# Designing a minibinder against an HTH cro/C1-type domain

The surface this binder covers is a mostly helical patch of leucines and alanines, bordered by polar and charged side chains. It belongs to an HTH cro/C1-type domain-containing protein from Verrucomicrobiaceae.

Target sequence: MSNGSQINPTERRLVLLLKEERLKQNLSATALAESIGVSRTTITHLENDQARPTLWVLLQIAHGLKLNLADFLAQASSGRRR

Starting binder, 89 residues: SEEERERMRVKLIKYYINKVLIPLASMPPEHGTDALLDILFEFVDDIMEAEVPREIKRVYEKAMRRIKREYRDRFGEAALRRVEAKAAQ

The predicted pose of the binder on its target:
Amino acid sequence: MSNGSQINPTERRLVLLLKEERLKQNLSATALAESIGVSRTTITHLENDQARPTLWVLLQIAHGLKLNLADFLAQASSGRRR
Amino acid sequence: SEEERERMRVKLIKYYINKVLIPLASMPPEHGTDALLDILFEFVDDIMEAEVPREIKRVYEKAMRRIKREYRDRFGEAALRRVEAKAAQ
Repeated sequence: MSNGSQINPTERRLVLLLKEERLKQNLSATALAESIGVSRTTITHLENDQARPTLWVLLQIAHGLKLNLADFLAQASSGRRR
Repeated sequence: SEEERERMRVKLIKYYINKVLIPLASMPPEHGTDALLDILFEFVDDIMEAEVPREIKRVYEKAMRRIKREYRDRFGEAALRRVEAKAAQ
């Protein structure tokens, strides 16, 4: 959750990529949250490193952004290998 | 060939999500999936680091065994058998 926790760097990079994609789509955190049935706070806490997502939340965000989660995971994992 | 390996890695990640994680994450939300999230990110790192097809397949198979064990430990054998039966269709 905080920067001092043992969070896989790939998880942090994925969350950043998801936030960047939301912003590229000009989609507010409120609008995304409403479209996928979660609170706005769920989105903002995740994006500000204030809470760790559940797997379900990640799946819903990917659906709401209409993205291929597998592609984003691969990008987040070994980006420096490319 | 390198392009083919990248497509294979992404395809296996997609299969893992769609065939394994989504069915497991469909249980009531209050039952949490924190361990599934950890297994997912470890699997993704491992599969992206594996370079030859044999290693890629081995990483995938290992992740499948891990997720089955975690699911059984959290939700019981009967629940796992129901999920496995649906996945075999």

Every structure and outcome here is computed, with no measurement behind it. Each variant is built on, and compared with, the best design so far, which I call the template.

## 1. Arg9, Leu40 and Met48

This variant has tyrosine in place of Arg9, tyrosine in place of Leu40 and isoleucine in place of Met48. Arg9, in the binder's first helix, sits near the target's like-charged Arg81. In the second helix, Leu40 rests against target Leu73, while Met48 covers Ala74 and Ser77 and shares a backbone hydrogen bond with Arg81.

With these mutations, the predicted hold on the target loosens sharply. No reliable bound arrangement emerges. A bulky tyrosine or branched isoleucine may fit poorly here, but the three effects cannot be separated.

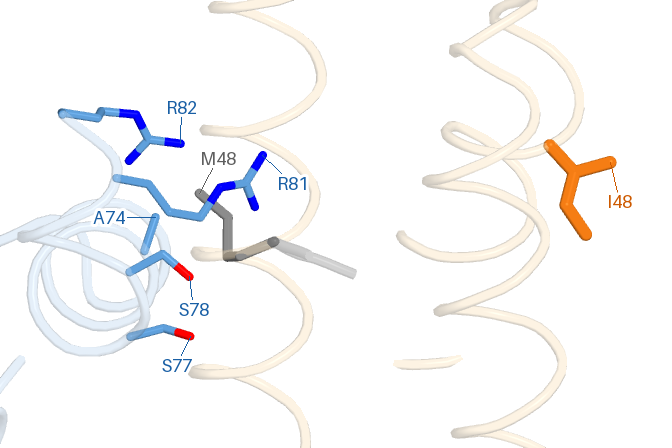
Isoleucine in place of Met48, overlaid on the earlier pose near target Ala74, Ser77 and Arg81, with the old side chain gray, the new one orange and target residues blue. These views use one predicted model apiece and draw its polar contacts as dashes; the description keeps to bonds found in a majority of the models.

## 2. Glu42, Asp45 and Glu49

The second helix gets leucine in place of Glu42, proline in place of Asp45 and methionine in place of Glu49. Asp45 hydrogen-bonds to target Asn8, Thr10 and Ser77, while Glu42 only grazes Asn8 and Glu49 grazes Arg81.

For this trio, the model expects binding to fall steeply, and it cannot place the binder with confidence. I suspect the proline, which cannot make those side-chain hydrogen bonds and may distort the helix, though it is not tested alone.

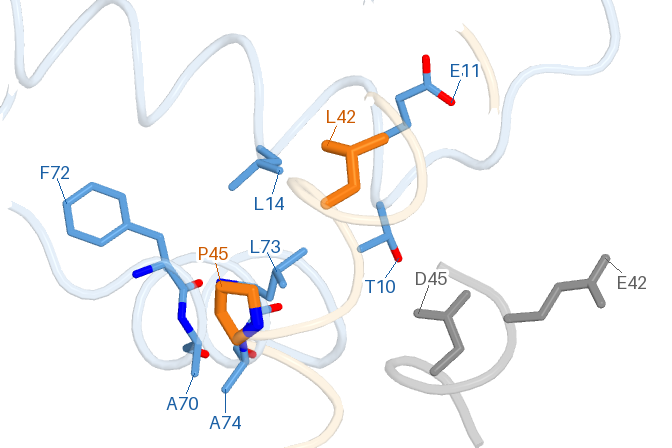
Leucine in place of Glu42 and proline in place of Asp45, overlaid on the earlier pose near target Thr10, Glu11 and Leu14.

## 3. Leu21, Leu40 and Phe41

Here we have isoleucine in place of both Leu21 and Leu40, and glutamine in place of Phe41. Leu21 touches target Leu55, Leu40 touches Leu73, and Phe41 spans Asn8, Thr10, Glu11, Leu14 and Leu73.

This mutant should bind far less avidly than the template. Its position on the target becomes uncertain. A polar amide is plausibly a poor partner for the leucines beneath Phe41, although the isoleucines may contribute too.

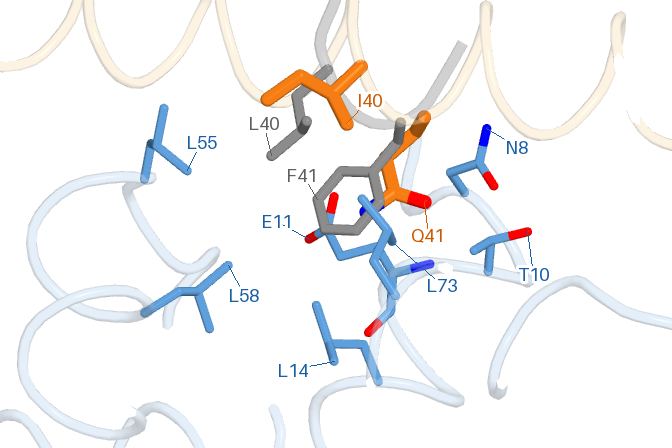
Glutamine in place of Phe41 and isoleucine in place of Leu40, with target Leu14, Leu58 and Leu73.

## 4. Val10, Thr33 and Leu37

The mutations are methionine in place of Val10, serine in place of Thr33 and alanine in place of Leu37. Val10 contacts target Ala70 and Asp71, the loop residue Thr33 brushes Thr54 and Leu55, and Leu37 lies against Pro53 and Leu55.

Given these three, the binder is predicted to bind better, and this becomes the template. Met10 additionally reaches Ala74, Ser33 keeps the light contacts, and Ala37 meets Thr54 and Leu55. Binder Phe41 trades Asn8 and Thr10 for Pro53, Asp45 gains a hydrogen bond to the Ser78 backbone, and Ile13 leaves Leu73. Trimming position 37 while lengthening position 10 may let the helices settle better, but no single mutation can take the credit.

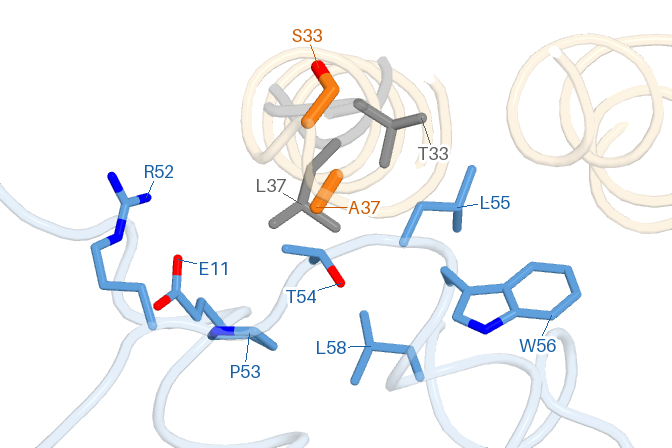
Alanine in place of Leu37 and serine in place of Thr33, beside target Pro53, Thr54 and Leu55.

## 5. Gly32

This variant puts leucine in place of Gly32, a loop residue in faint contact with target Thr54.

With leucine there, the computed hold loosens drastically, and no dependable complex forms. Glycine allows backbone angles that other residues resist, so the loop may need that freedom or simply lack room for a side chain.

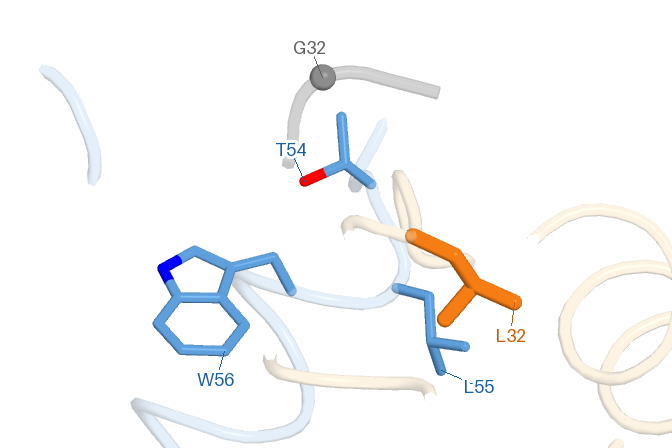
Leucine in place of Gly32, overlaid on the earlier pose near target Thr54, Leu55 and Trp56.

## 6. Val52

Next is threonine in place of Val52, a loop residue with no lasting target contact.

For this mutation, the model expects binding to hold about level. Thr52 also stays clear of the target, and its similar shape probably leaves the loop undisturbed.

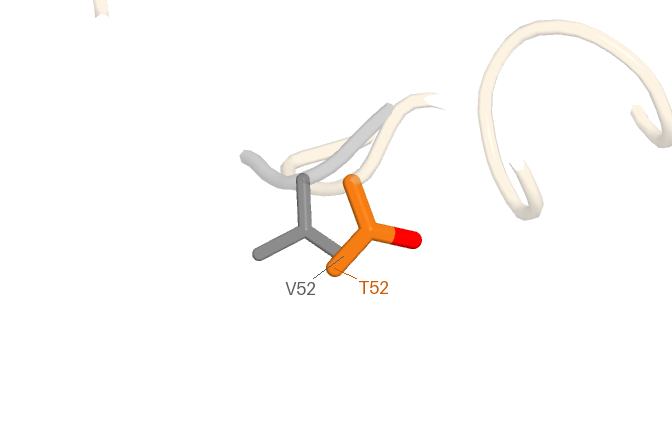
Threonine in place of Val52, with no target residue close enough to draw.

## 7. Gly32, Ser33 and Ala78

This one combines leucine in place of Gly32, threonine in place of Ser33 and glutamate in place of Ala78. Gly32 skims target Thr54, Ser33 skims Thr54 and Leu55, and Ala78, in the fourth helix, is off the interface.

The mutant should bind much less avidly than the template, with no convincing docked position. Leu32 does the same alone, so it is probably explanation enough.

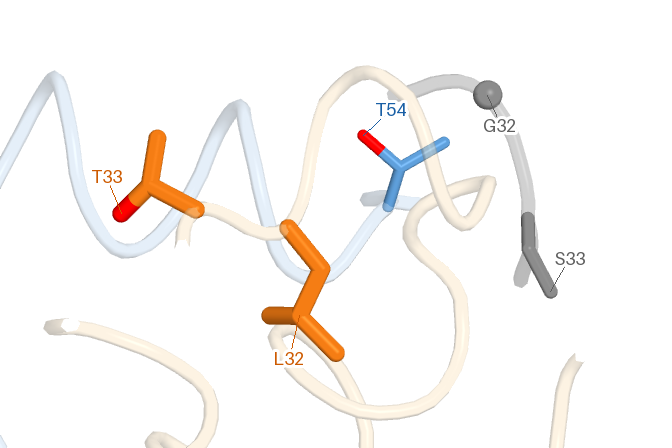
Threonine in place of Ser33 and leucine in place of Gly32, overlaid on the earlier pose near target Thr54.

## 8. Arg82

Here alanine stands in place of the binder's Arg82, a fourth-helix residue that does not steadily touch the target.

Given alanine, the binder will likely bind no differently. Ala82 makes no contact either, so the charge seems dispensable.

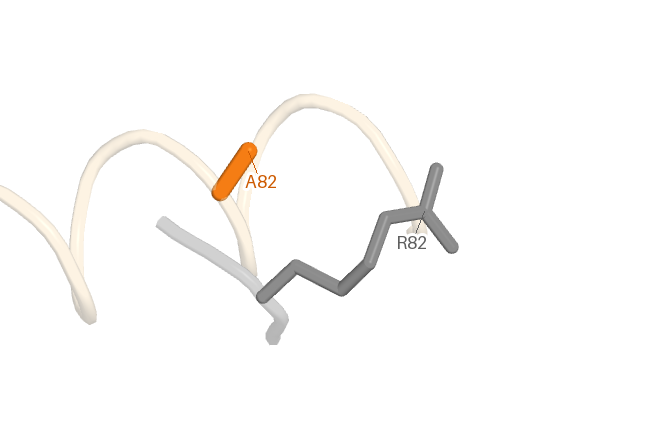
Alanine in place of binder Arg82, with no target residue in range.

## 9. Pro23

The mutation is phenylalanine in place of Pro23, which lies within the first helix and has no regular target contact.

With phenylalanine, the predicted hold tightens greatly, and this is the new template. Phe23 makes no steady contact itself, but its helix engages differently. Binder Lys14 gains a salt bridge to target Asp71, Ile17 reaches Leu73, and Met10 leaves Ala70, Asp71 and Ala74. Proline interrupts a helix's backbone hydrogen bonds, so removing it may reshape this one to suit the target. The effect appears indirect and need not depend on the aromatic ring.

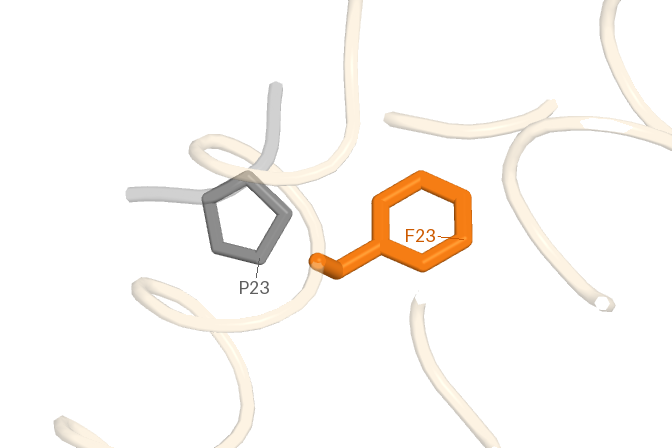
Phenylalanine in place of Pro23, with the old binder overlaid on the new pose and no target residue near enough to draw.

## 10. Lys14, Glu42 and Asp73

This variant has leucine in place of Lys14, aspartate in place of Glu42 and glutamate in place of Asp73. Lys14 touches target Ala74 and pairs with Asp71, Glu42 grazes Asn8, and binder Asp73, in the third helix, has no steady partner.

For this set, the model expects binding to stay about the same. Leu14 gives up the salt bridge and rests on Ala70, Asp42 hydrogen-bonds to Asn8, and Glu73 remains uninvolved. Either the new contacts compensate or the salt bridge is worth little.

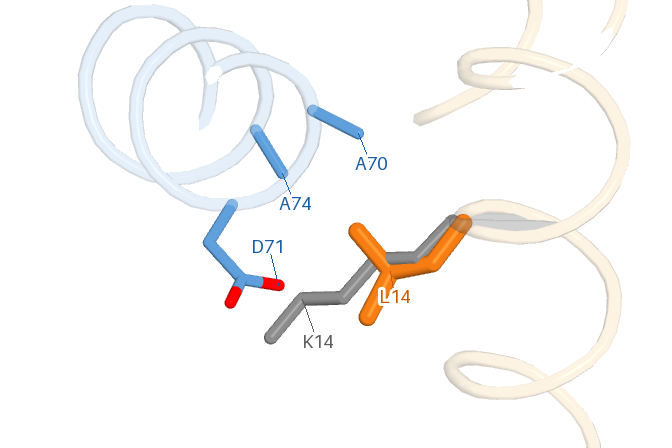
Leucine in place of Lys14, beside target Ala70, Asp71 and Ala74.

## 11. Pro29

Next comes valine in place of Pro29, a loop residue lying against target Trp56.

The valine mutant should bind much as the template does. Val29 keeps the contact, which suggests that either small nonpolar side chain suits the tryptophan ring.

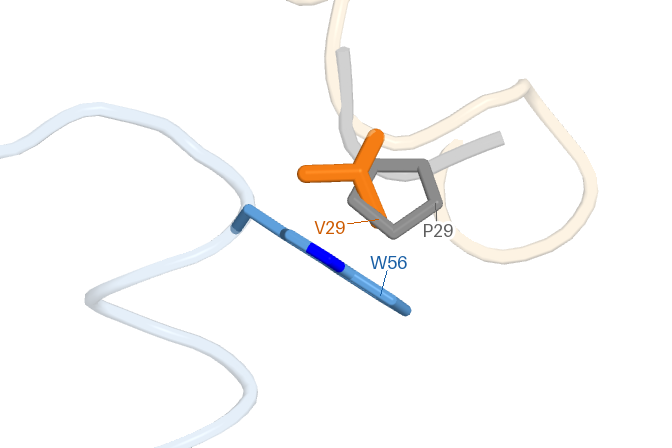
Valine in place of Pro29, against target Trp56.

## 12. Leu21, Ala25 and Glu42

The mutations are isoleucine in place of Leu21, tyrosine in place of Ala25 and glutamine in place of Glu42. In the current template, Leu21 sits on target Leu69, Ala70 and Leu73, while Ala25 just reaches Leu59 and Glu42 just reaches Asn8.

Given these, the binder will likely bind about as well. Ile21 keeps the same partners, Gln42 stays marginal, and Tyr25 lies against Leu59 and hydrogen-bonds to its backbone. These extra contacts bring no clear predicted gain, perhaps because they are at the rim.

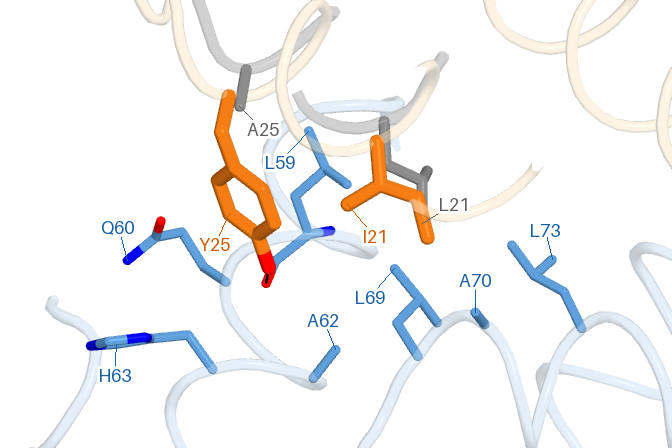
Isoleucine in place of Leu21 and tyrosine in place of Ala25, with target Leu59, Leu69, Ala70 and Leu73.

## 13. Leu21

Now glutamate goes in place of Leu21, over target Leu69, Ala70 and Leu73.

With glutamate, the modelled hold is essentially unchanged. Glu21 retains only Leu69. The contacts do not explain why a charge is tolerated on this nonpolar patch, though the flexible side chain may turn its tip toward water.

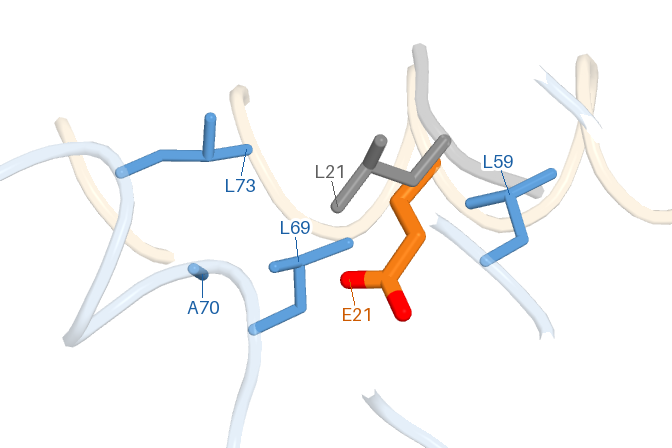
Glutamate in place of Leu21, near target Leu69, Ala70 and Leu73.

## 14. Lys14, Ile22 and Ala25

The first helix receives leucine in place of Lys14, alanine in place of Ile22 and glutamate in place of Ala25. Lys14 contacts target Asp71 and Ala74, Ile22 now has no steady partner, and Ala25 brushes Leu59.

For this combination, the model expects binding to hold. Leu14 again moves to Ala70, Ala22 stays clear, Glu25 meets Leu59 and hydrogen-bonds to His63, and binder Ile17 loses Leu73. Once more, the salt bridge to Asp71 looks replaceable.

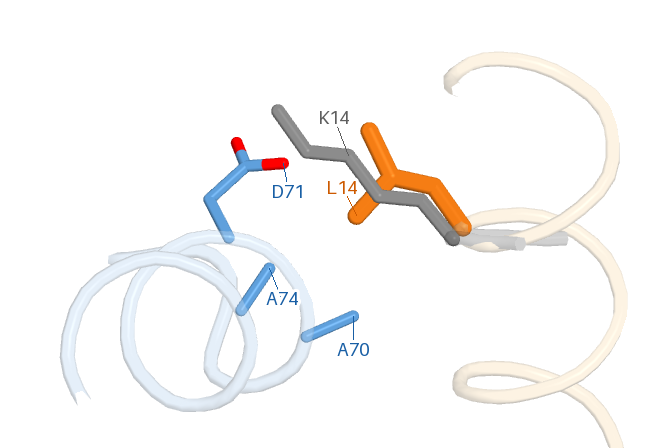
Leucine in place of Lys14, with target Ala70, Asp71 and Ala74.

## 15. Glu49

This variant puts arginine in place of Glu49, which only grazes target Arg81.

The arginine mutant should bind about as avidly as the template. Arg49 has no steady contact, so it presumably avoids the target's nearby positive charges at little cost.

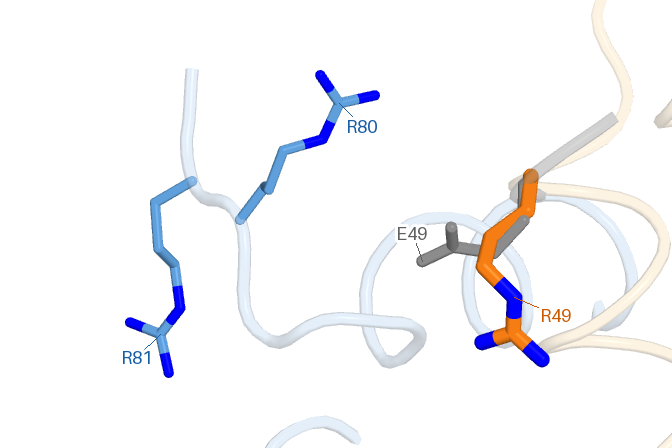
Arginine in place of Glu49, near target Arg80 and Arg81.

## 16. Phe41, Glu42 and Glu49

Here we have leucine in place of Phe41, proline in place of Glu42 and arginine in place of Glu49. Phe41 now spans target Asn8, Thr10, Glu11, Leu14, Leu58 and Leu73, while the glutamates lightly touch Asn8 and Arg81, respectively.

Given all three, the binder will likely bind no differently. Leu41 keeps Asn8, Thr10 and Glu11, Pro42 still grazes Asn8, and Arg49 is free. Binder Leu36 picks up Pro53 and Leu55, and Ile17 picks up Ala74. Asp34 loses its salt bridge to Arg52, while Asp38 moves away from the like-charged Glu11. This repacking may offset the smaller side chain at 41, which, unlike glutamine, is still hydrophobic. Why the helix tolerates proline here is unclear.

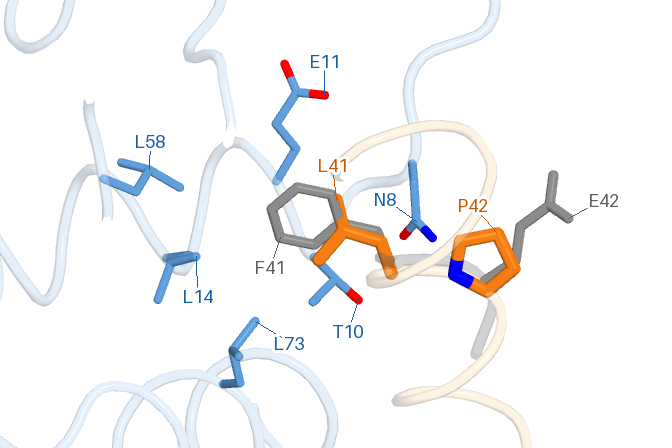
Leucine in place of Phe41 and proline in place of Glu42, with target Asn8, Thr10, Glu11 and Leu14.

## 17. Glu49

The mutation is lysine in place of Glu49, at the fringe of the interface near target Arg81.

With lysine, the predicted hold is about unchanged. Lys49 lies alongside Arg80, and this exposed edge seems indifferent to charge.

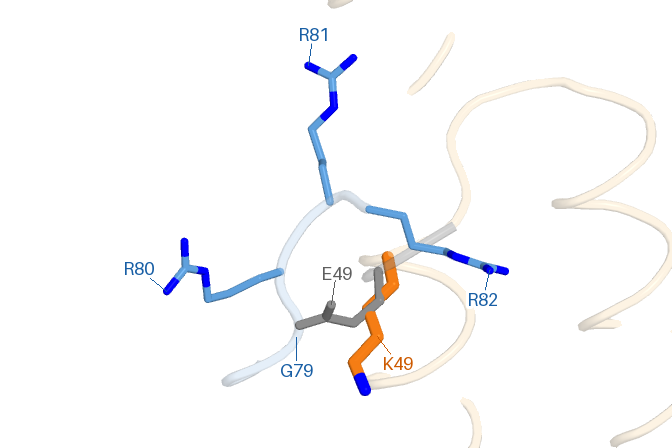
Lysine in place of Glu49, beside target Arg80 and Arg81.

## 18. Lys14, Ala25 and Asp45

This variant has proline in place of each of Lys14, Ala25 and Asp45. Lys14 pairs with target Asp71 and touches Ala74, Ala25 brushes Leu59, and Asp45 hydrogen-bonds to Asn8, Thr10 and Ser77.

For these prolines, the model expects binding to fall heavily, and it finds no trustworthy placement. They could deform both contact helices while removing the Asp45 hydrogen bonds, but their individual shares are unknown.

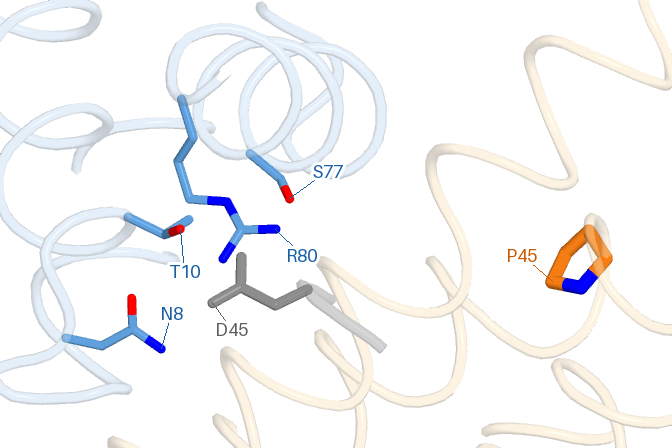
Proline in place of Asp45, overlaid on the earlier pose near target Asn8, Thr10 and Ser77.

## 19. Leu21

Here phenylalanine goes in place of Leu21, which covers target Leu69, Ala70 and Leu73.

This mutant should bind less avidly than the template. Phe21 keeps Leu69 and reaches Leu59, but loses Ala70 and Leu73. Glutamate loses those same contacts without a predicted penalty, so the likelier problem is the ring's rigid bulk.

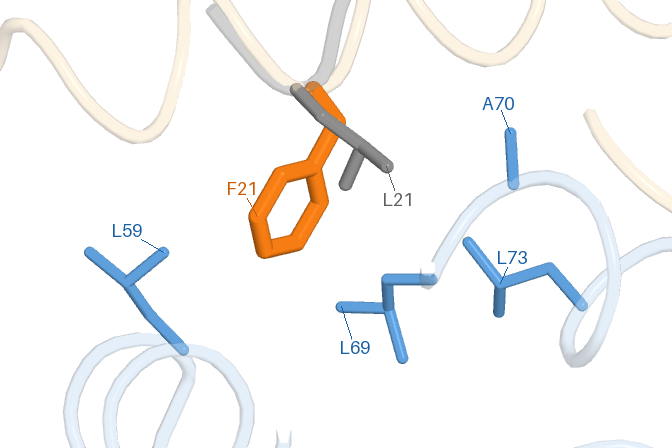
Phenylalanine in place of Leu21, among target Leu59, Leu69, Ala70 and Leu73.

## What this target wants

The best design is variant 9, predicted to bind far better than the start, with a confidently modelled interface. It carries methionine in place of Val10, phenylalanine in place of Pro23, serine in place of Thr33 and alanine in place of Leu37.

Final sequence: SEEERERMRMKLIKYYINKVLIFLASMPPEHGSDALADILFEFVDDIMEAEVPREIKRVYEKAMRRIKREYRDRFGEAALRRVEAKAAQ

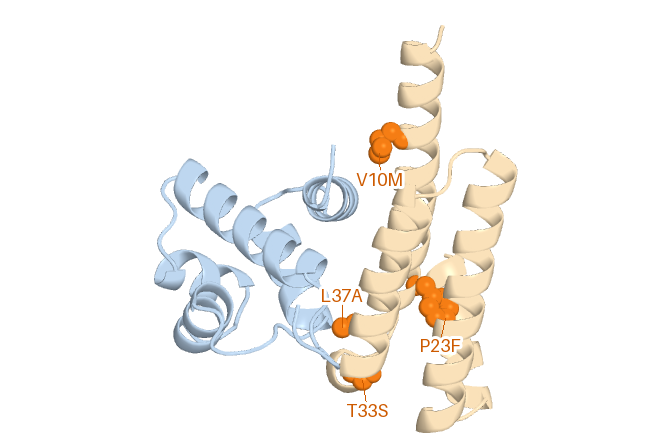
The final complex, with the target pale blue, the binder pale orange and side chains that differ from the start as orange spheres.

The predictions favor two helices presenting nonpolar side chains around target Leu73. Binder Ile17, Leu21, Phe41 and Val44 gather there, with Met48 over Ala74 and Ser77, Leu24 on Leu55, and Pro29 or valine against Trp56. Position 41 appears to suit a hydrophobic residue, either phenylalanine or leucine, while position 21 accepts moderately sized side chains, even glutamate.

Among the binder's polar contacts, Asp45 looks worth keeping for its hydrogen bonds to Asn8, Thr10 and Ser77, although it is never changed alone. Asp34 and Asp38 pair with target Arg52, and Lys14 with Asp71, but the bridges from 14 and 34 can be lost in combination with other changes. Positions 25, 42 and 49 tolerate varied side chains without a predicted gain.

The predictions favor keeping Gly32 and avoiding proline at 23 and a bulky ring at 21. Less certainly, since these come only in groups, they argue against changing Leu40, glutamine at 41, and proline at 14, 25 or 45.